The DUF3850 domain-containing protein poses a mixed chemical problem: its site is built largely of strands, where greasy side chains lie beside charged residues and exposed backbone. A binder has to cover the nonpolar surface without depriving the polar groups of hydrogen bonds.

Target sequence: MAKHELKIKSEHFMNVVKGIKKAEIRYNDRNYKVGDFLVLHEIDGHGNRTGNQCDVIISHILDDAEYLRDGYVMLSIGVMSMFVLQNEATSDEQ

Starting minibinder, 76 residues: QKEKEFYLNLGDNEDFNKEFDSIVKKYRSGDPNWRKDLKKLYKKYFRLFFKGQGFSDEFLDEIAEMAVDLFEEFAQ

Co-folded model of the target and the binder:
Amino acid sequence: MAKHELKIKSEHFMNVVKGIKKAEIRYNDRNYKVGDFLVLHEIDGHGNRTGNQCDVIISHILDDAEYLRDGYVMLSIGVMSMFVLQNEATSDEQ
Amino acid sequence: QKEKEFYLNLGDNEDFNKEFDSIVKKYRSGDPNWRKDLKKLYKKYFRLFFKGQGFSDEFLDEIAEMAVDLFEEFAQ
């Protein structure tokens, strides 16, 4: 099984962390499989990494070109942990 | 030096989240049992989470071990 590093916008990141957002739609350039892990790196509205990340596991993959654009899959995900870097990336850093 | 916070919010299961919080406290305090406890928690969670998908106990053990490794890697 594999680990995949992806970026996710802050609003979606928070919904994943809260357990509200349970699916990710991604272009399948990574050959995703059930049991693989996604490391979701939070990015802000300017595209900058906040330093926060959320680890999730893929429980199901929907690959259906009738409902998804060619090459895209929907990944069902479950949150495992979240990392918050308290001394990173604030405007107040010394 | 970096300080990191961890939490688990899978399915909003209060019992799992309480167990996770307890284990994170053990990790931060240097309790040598943290890794064993965390693996047990992840395996229990994955067994329930993947219920009905036909995964073997060995597979669940493997993904639980990888989950602990990811926790440790990012916690250091």
């Amino acid at each position: 099984m594999a680990k995949h590093e992806l970026k996710i916008k802050s609003e979606h990141f928070m919904n994943v962390v809260k357990g509200i957002k349970k699916a990710e739609i991604r272009y399948n350039d990574r050959n995703y499989k059930v049991g693989d892990f996604l490391v979701l790196h939070e990015i802000d509205g300017h595209g900058n990494r906040t330093g926060n990340q959320c680890d999730v596991i893929i429980s199901h993959i929907l690959d259906d070109a009738e409902y998804l654009r060619d090459g895209y899959v929907m990944l069902s995900i479950g949150v495992m942990s979240m990392f918050v870097l308290q001394n990173e990336a604030t405007s107040d850093e010394q | 030096q970096k300080e990191k916070e961890f939490y688990l919010n899978l399915g909003d299961n209060e019992d799992f989240n309480k167990e996770f919080d307890s284990i994170v406290k053990k990790y931060r305090s240097g309790d040598p049992n943290w890794r064993k406890d965390l693996k047990k928690l992840y395996k229990k969670y994955f067994r329930l989470f993947f219920k009905g998908q036909g995964f073997s106990d060995e597979f669940l053990d493997e993904i639980a071990e990888m989950a602990v490794d990811l926790f440790e890697e990012f916690a250091q």

All structures and binding effects here are computed predictions, not measurements. Each mutant is compared with the template, the best binder up to that point, and all mutations are in the binder.

## Mutant 1

Q1 and Q53 graze the target, M66 touches target M1, A2, K3 and F37, and F74 covers target V39, Q53, D55 and F83. What do Q1D, Q53S, M66K and F74M do?

Predicted affinity hardly moves, and the template stays. D1 and S53 make no lasting contact, K66 keeps target M1 and F37, and M74 shifts toward target M82 and V84. An aromatic ring at 74 seems dispensable.

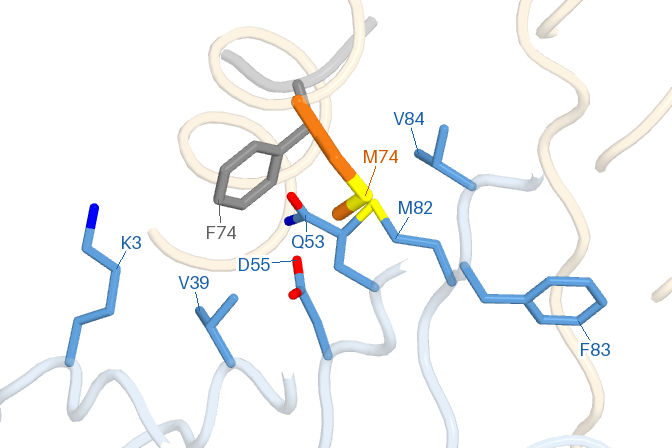
F74M near target V39, Q53 and F83, with the old side chain gray, the new one orange and target residues blue. Only one of the repeated predictions is pictured each time, with dashes for its possible hydrogen bonds; the discussion ignores those that don't recur across predictions.

## Mutant 2

In the binder's strand, E5 and Y7 pair with the backbone of target V84 and M82, while F6 touches target F83. Helix 3's A67 meets target M80. How do E5L, F6M, Y7W and A67M fare?

They come out far behind in the prediction and are dropped. No reliable bound structure emerges, so contacts cannot explain the loss.

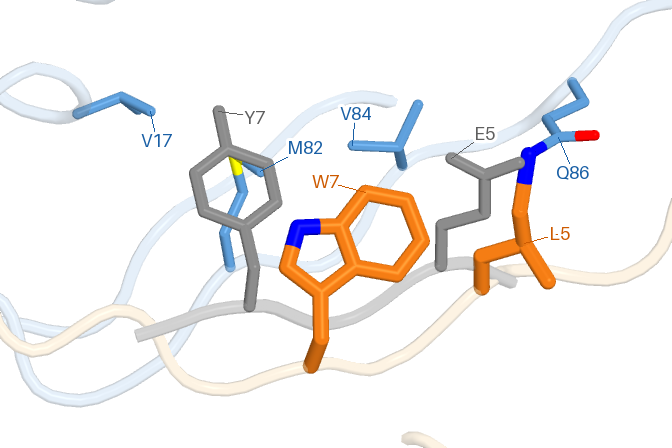
Y7W and E5L, with target V17, M82, V84 and Q86.

## Mutant 3

Helix 2's F49 rests against target G78, and helix 3's F74 against target V39, Q53, D55 and F83. What follows from F49L and F74A?

The predicted gain is large, and this becomes the template. L49 meets target S59, A74 keeps only target F83, and binder F50 reaches target V34. Less bulk may let the helices settle better, though neither mutation is tested alone.

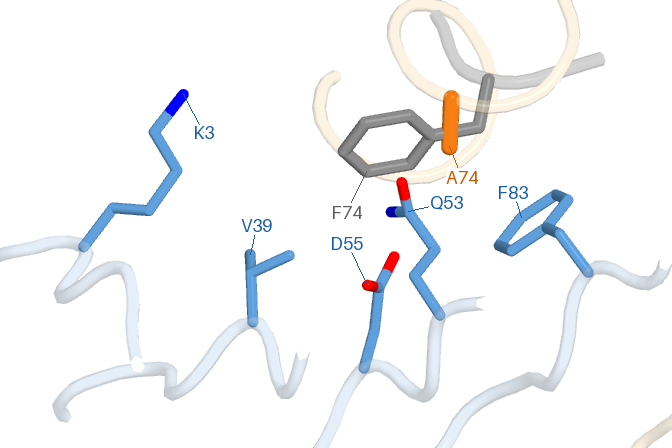
F74A, with target V39, Q53, D55 and F83.

## Mutant 4

L8, just past the binder's strand, leans on target M80. What does L8S do?

Predicted affinity rises, and the mutation is carried forward. S8 hydrogen-bonds to the backbone of target M80, binder L10 now touches that methionine, and binder Y42 bonds to target S81. Serine probably satisfies a backbone group while L10 takes over the greasy contact.

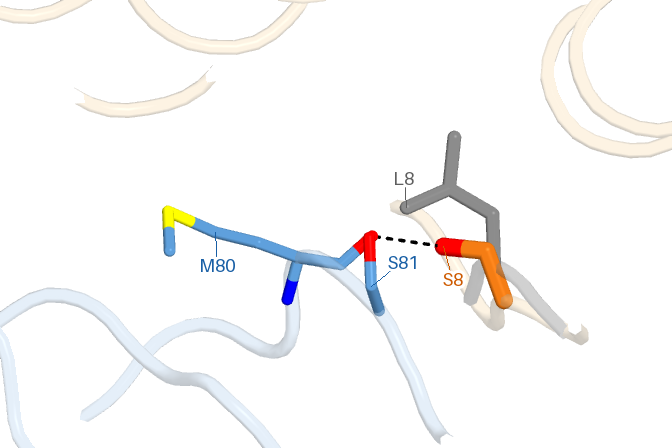
L8S beside target M80 and S81.

## Mutant 5

Helix 2's Y42 touches target M80 and hydrogen-bonds to its backbone and to target S81, while A75 skims target F83. Where do Y42M and A75F lead?

They bring a predicted loss and are dropped. M42 still touches target M80 but forms neither bond, F75 finds no steady partner, and binder S8 and Q53 lose their bonds. The missing tyrosine hydroxyl is a plausible cause.

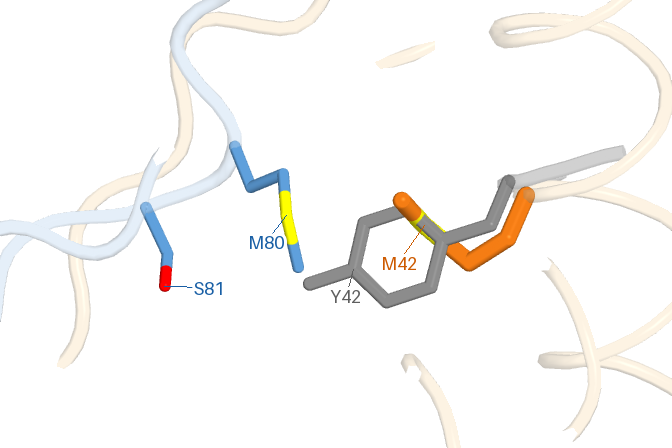
Y42M beside target M80 and S81.

## Mutant 6

F6 touches target F83, S8 and Y42 bond to target M80's backbone, and F46 covers target I57 and M80. What happens with F6M, S8F, Y42M and F46Q?

Predicted affinity falls steeply, so the template stands. M6 keeps target F83 and F8 touches target M80, which M42 and Q46 only brush. Losing both hydrogen bonds and nonpolar cover around this methionine likely explains the fall.

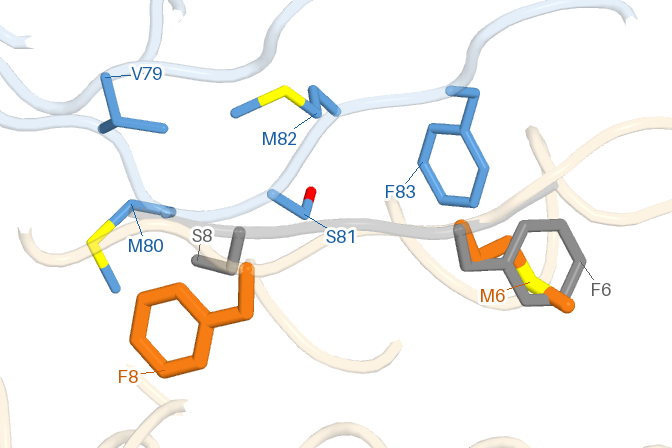
S8F and F6M along target V79 to F83.

## Mutant 7

Y42 and Y45 bond to the backbone of target M80 and V79, respectively. F50 covers target V34, I57 and S59, and L70 meets target K3, F37, V39 and D55. How do Y42W, Y45V, F50S and L70N compare?

The predicted loss is large, and none is kept. The binder cannot be placed reliably, so the cause is uncertain, though removing tyrosine hydroxyls and greasy side chains together is probably costly.

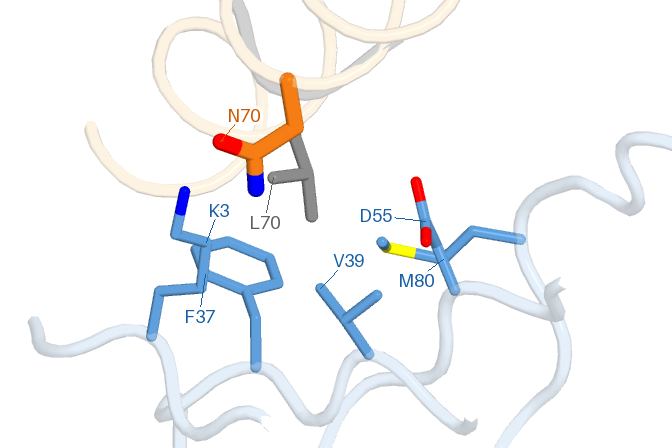
L70N, laid onto the template's pose, near target K3, F37, V39 and D55.

## Mutant 8

F6 touches target F83, Y7 lies against target M82 and V84, and N9 bonds to the backbone of target V17 and K18. L70 meets target K3, F37, V39 and D55. What comes of F6V, Y7S, N9F and L70M?

The prediction is about level, leaving the template unchanged. V6 keeps target F83, S7 retains backbone pairing, F9 meets target G19, and M70 trades target V39 for M80. Main-chain pairing may explain the strand's tolerance.

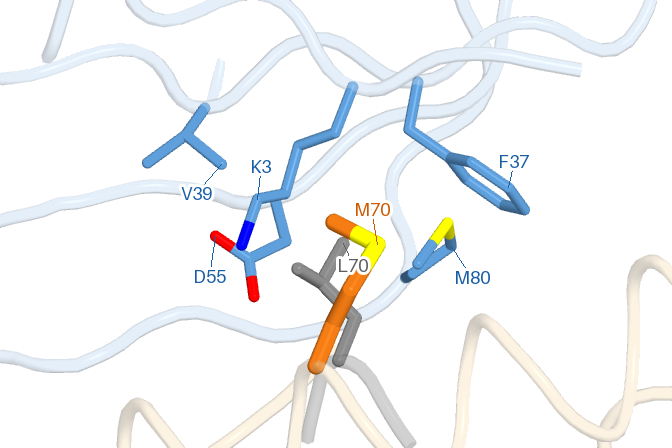
L70M among target K3, F37, V39, D55 and M80.

## Mutant 9

The strand's K4 touches target L85, and loop residue F55 touches target V34. What if K4R and F55M accompany F6V and L70M, at the positions facing target F83 and F37?

This mutant comes out ahead in the prediction and becomes the template. R4 hydrogen-bonds to target Q53 and the backbone of target G51, and lies along target F83 to L85. M55 only grazes target V34, while V6 and M70 behave as in mutant 8. Arginine's long polar reach is a likely contributor, though it is not isolated.

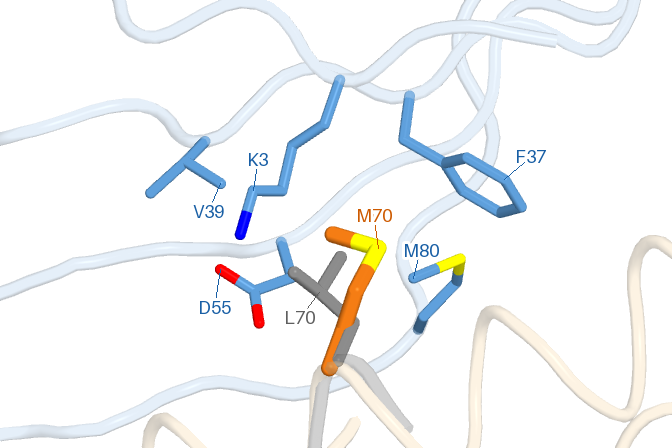
L70M, with target K3, F37, V39, D55 and M80.

## Mutant 10

E3, just before the binder's strand, pairs with the backbone of target Q86. What is the effect of E3A?

Predicted affinity holds about steady, and the template stays. A3 has no stable contact, suggesting that this outlying pairing contributes little.

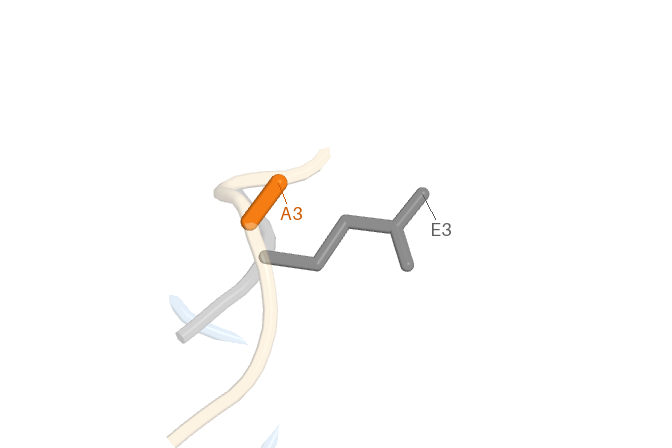
E3A, with no target residue near enough to draw.

## Mutant 11

Helix 3's E73 forms a salt bridge with target K3. Does E73D change the prediction?

There is no clear predicted change, so E73 remains. The shorter aspartate loses the bridge, which may be worth little because water competes for surface charges.

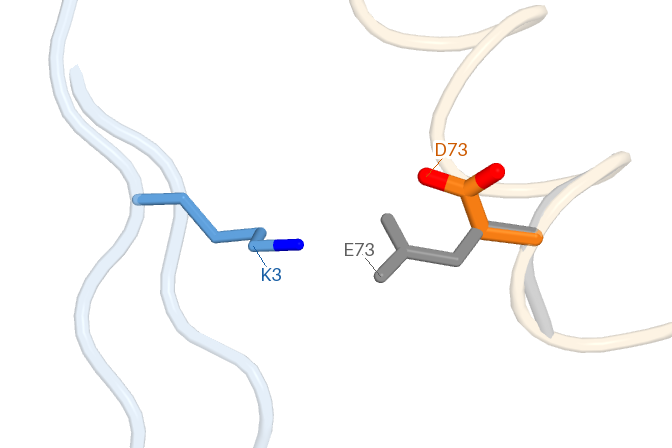
E73D, with target K3.

## Mutant 12

R4 bonds to target G51 and Q53, S8 to target M80, and binder Q53 to target S59's backbone, while M66 touches target F37. What do R4M, S8M, Q53N and M66L bring?

Predicted affinity falls, and they are set aside. M4 still lies along target F83 to L85 and L66 touches target M1 and F37, but the hydrogen bonds from 4, 8 and 53 vanish. Nonpolar contact apparently cannot replace them.

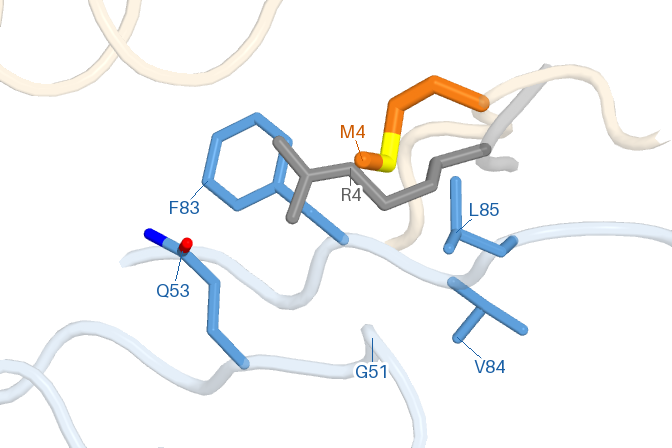
R4M, with target G51, Q53 and F83 to L85.

## Mutant 13

A67, in helix 3, sits against target M80. How does A67L fare?

It comes out far behind in the prediction, so alanine stays. L67 reaches target F37 as well as M80, but binder Y42 loses its bond to target M80, and binder D12 its salt bridge to target K22. The extra bulk probably wedges a close-fitting interface out of position.

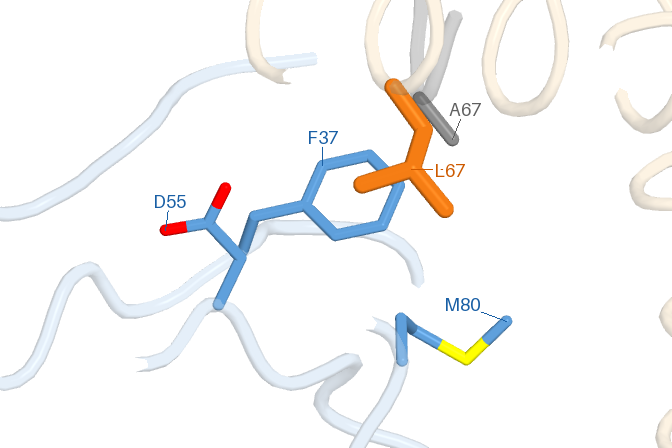
A67L near target F37, D55 and M80.

## Mutant 14

K2 brushes target L85, while Y7 touches target V17, M82 and V84. What results from K2L and Y7A?

The prediction is roughly a tie, and the template holds. L2 stays marginal, and A7 still touches target M82 and pairs with its backbone. As with Y7S, the main chain seems to matter more than the ring.

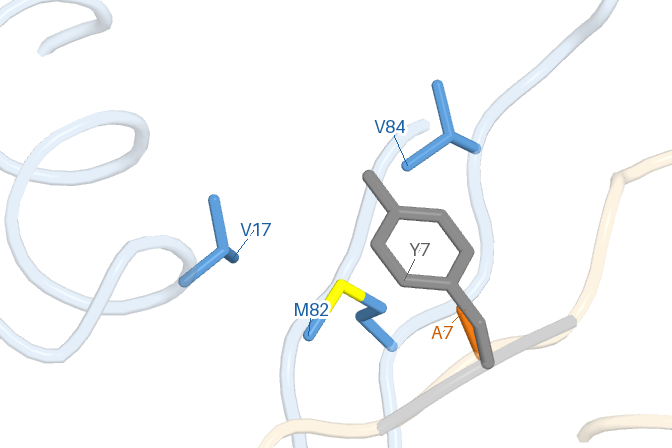
Y7A, with target V17, M82 and V84.

## Mutant 15

The strand's E5 pairs with target V84's backbone and hydrogen-bonds to target Q86. What does E5D do?

Predicted affinity is essentially unchanged, and E5 stays. D5 preserves both interactions, so the shorter acid appears sufficient.

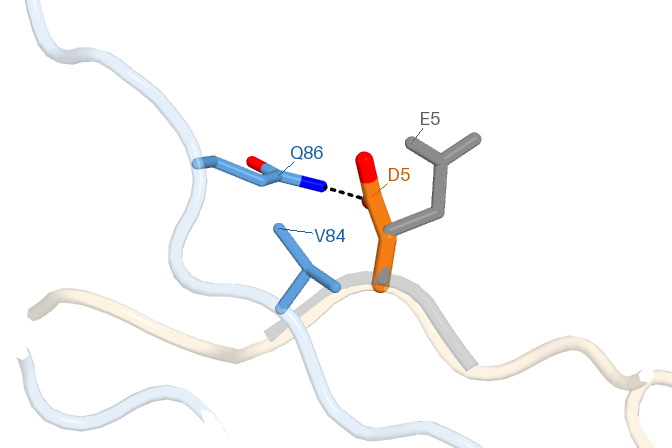
E5D beside target V84 and Q86.

## Mutant 16

Helix 2's Y45 rests on target V79 and bonds to its backbone, while binder Q53 bonds to target S59's backbone. How do Y45R and Q53L compare?

A large predicted loss rules them out. R45 keeps the hydrogen bond but not the packing, L53 loses steady contact, and binder Y42 no longer bonds to target M80. Either mutation, or both, could be responsible.

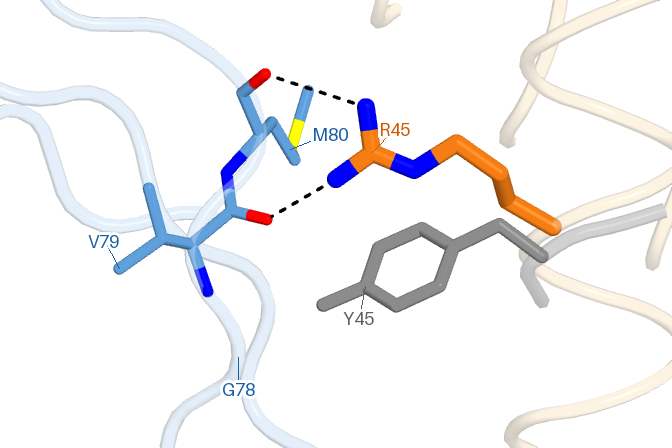
Y45R near target G78, V79 and M80.

## What the predictions favor

The best design overall is mutant 9, far ahead of the start in the prediction. It carries K4R, F6V, L8S, F49L, F55M, L70M and F74A.

Its sequence: QKEREVYSNLGDNEDFNKEFDSIVKKYRSGDPNWRKDLKKLYKKYFRLLFKGQGMSDEFLDEIAEMAVDMFEEAAQ

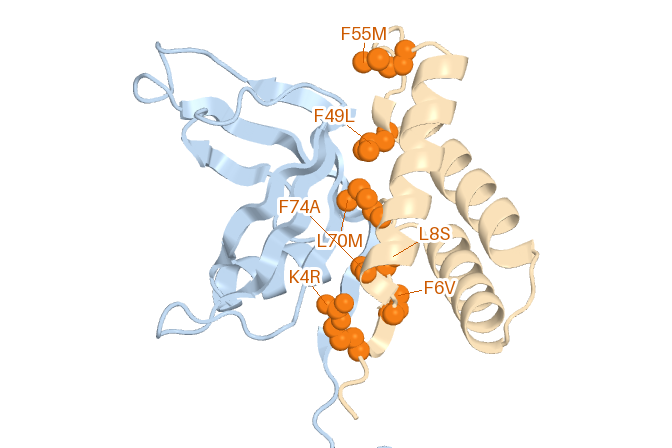
The final complex, with the target pale blue, the binder pale orange and the mutated side chains as orange spheres.

The predictions favor a binder strand paired with target M82 and V84, tolerating smaller side chains at binder positions 5 to 7. They also favor nonpolar cover from binder F46, F50, I63 and M70 over target F37, I57 and M80. Around that patch, side chains that hydrogen-bond to target backbone do well: serine at 8 most clearly and, judging from combined mutations, tyrosines at 42 and 45, arginine at 4 and perhaps glutamine at 53.

Position 67 is best kept small, and leucine at 49 with alanine at 74 is preferred to phenylalanine at both. The outlying contacts of binder E3 and E73 appear optional. The changes to avoid are added bulk at 67 and the loss of hydrogen bonds around target M80.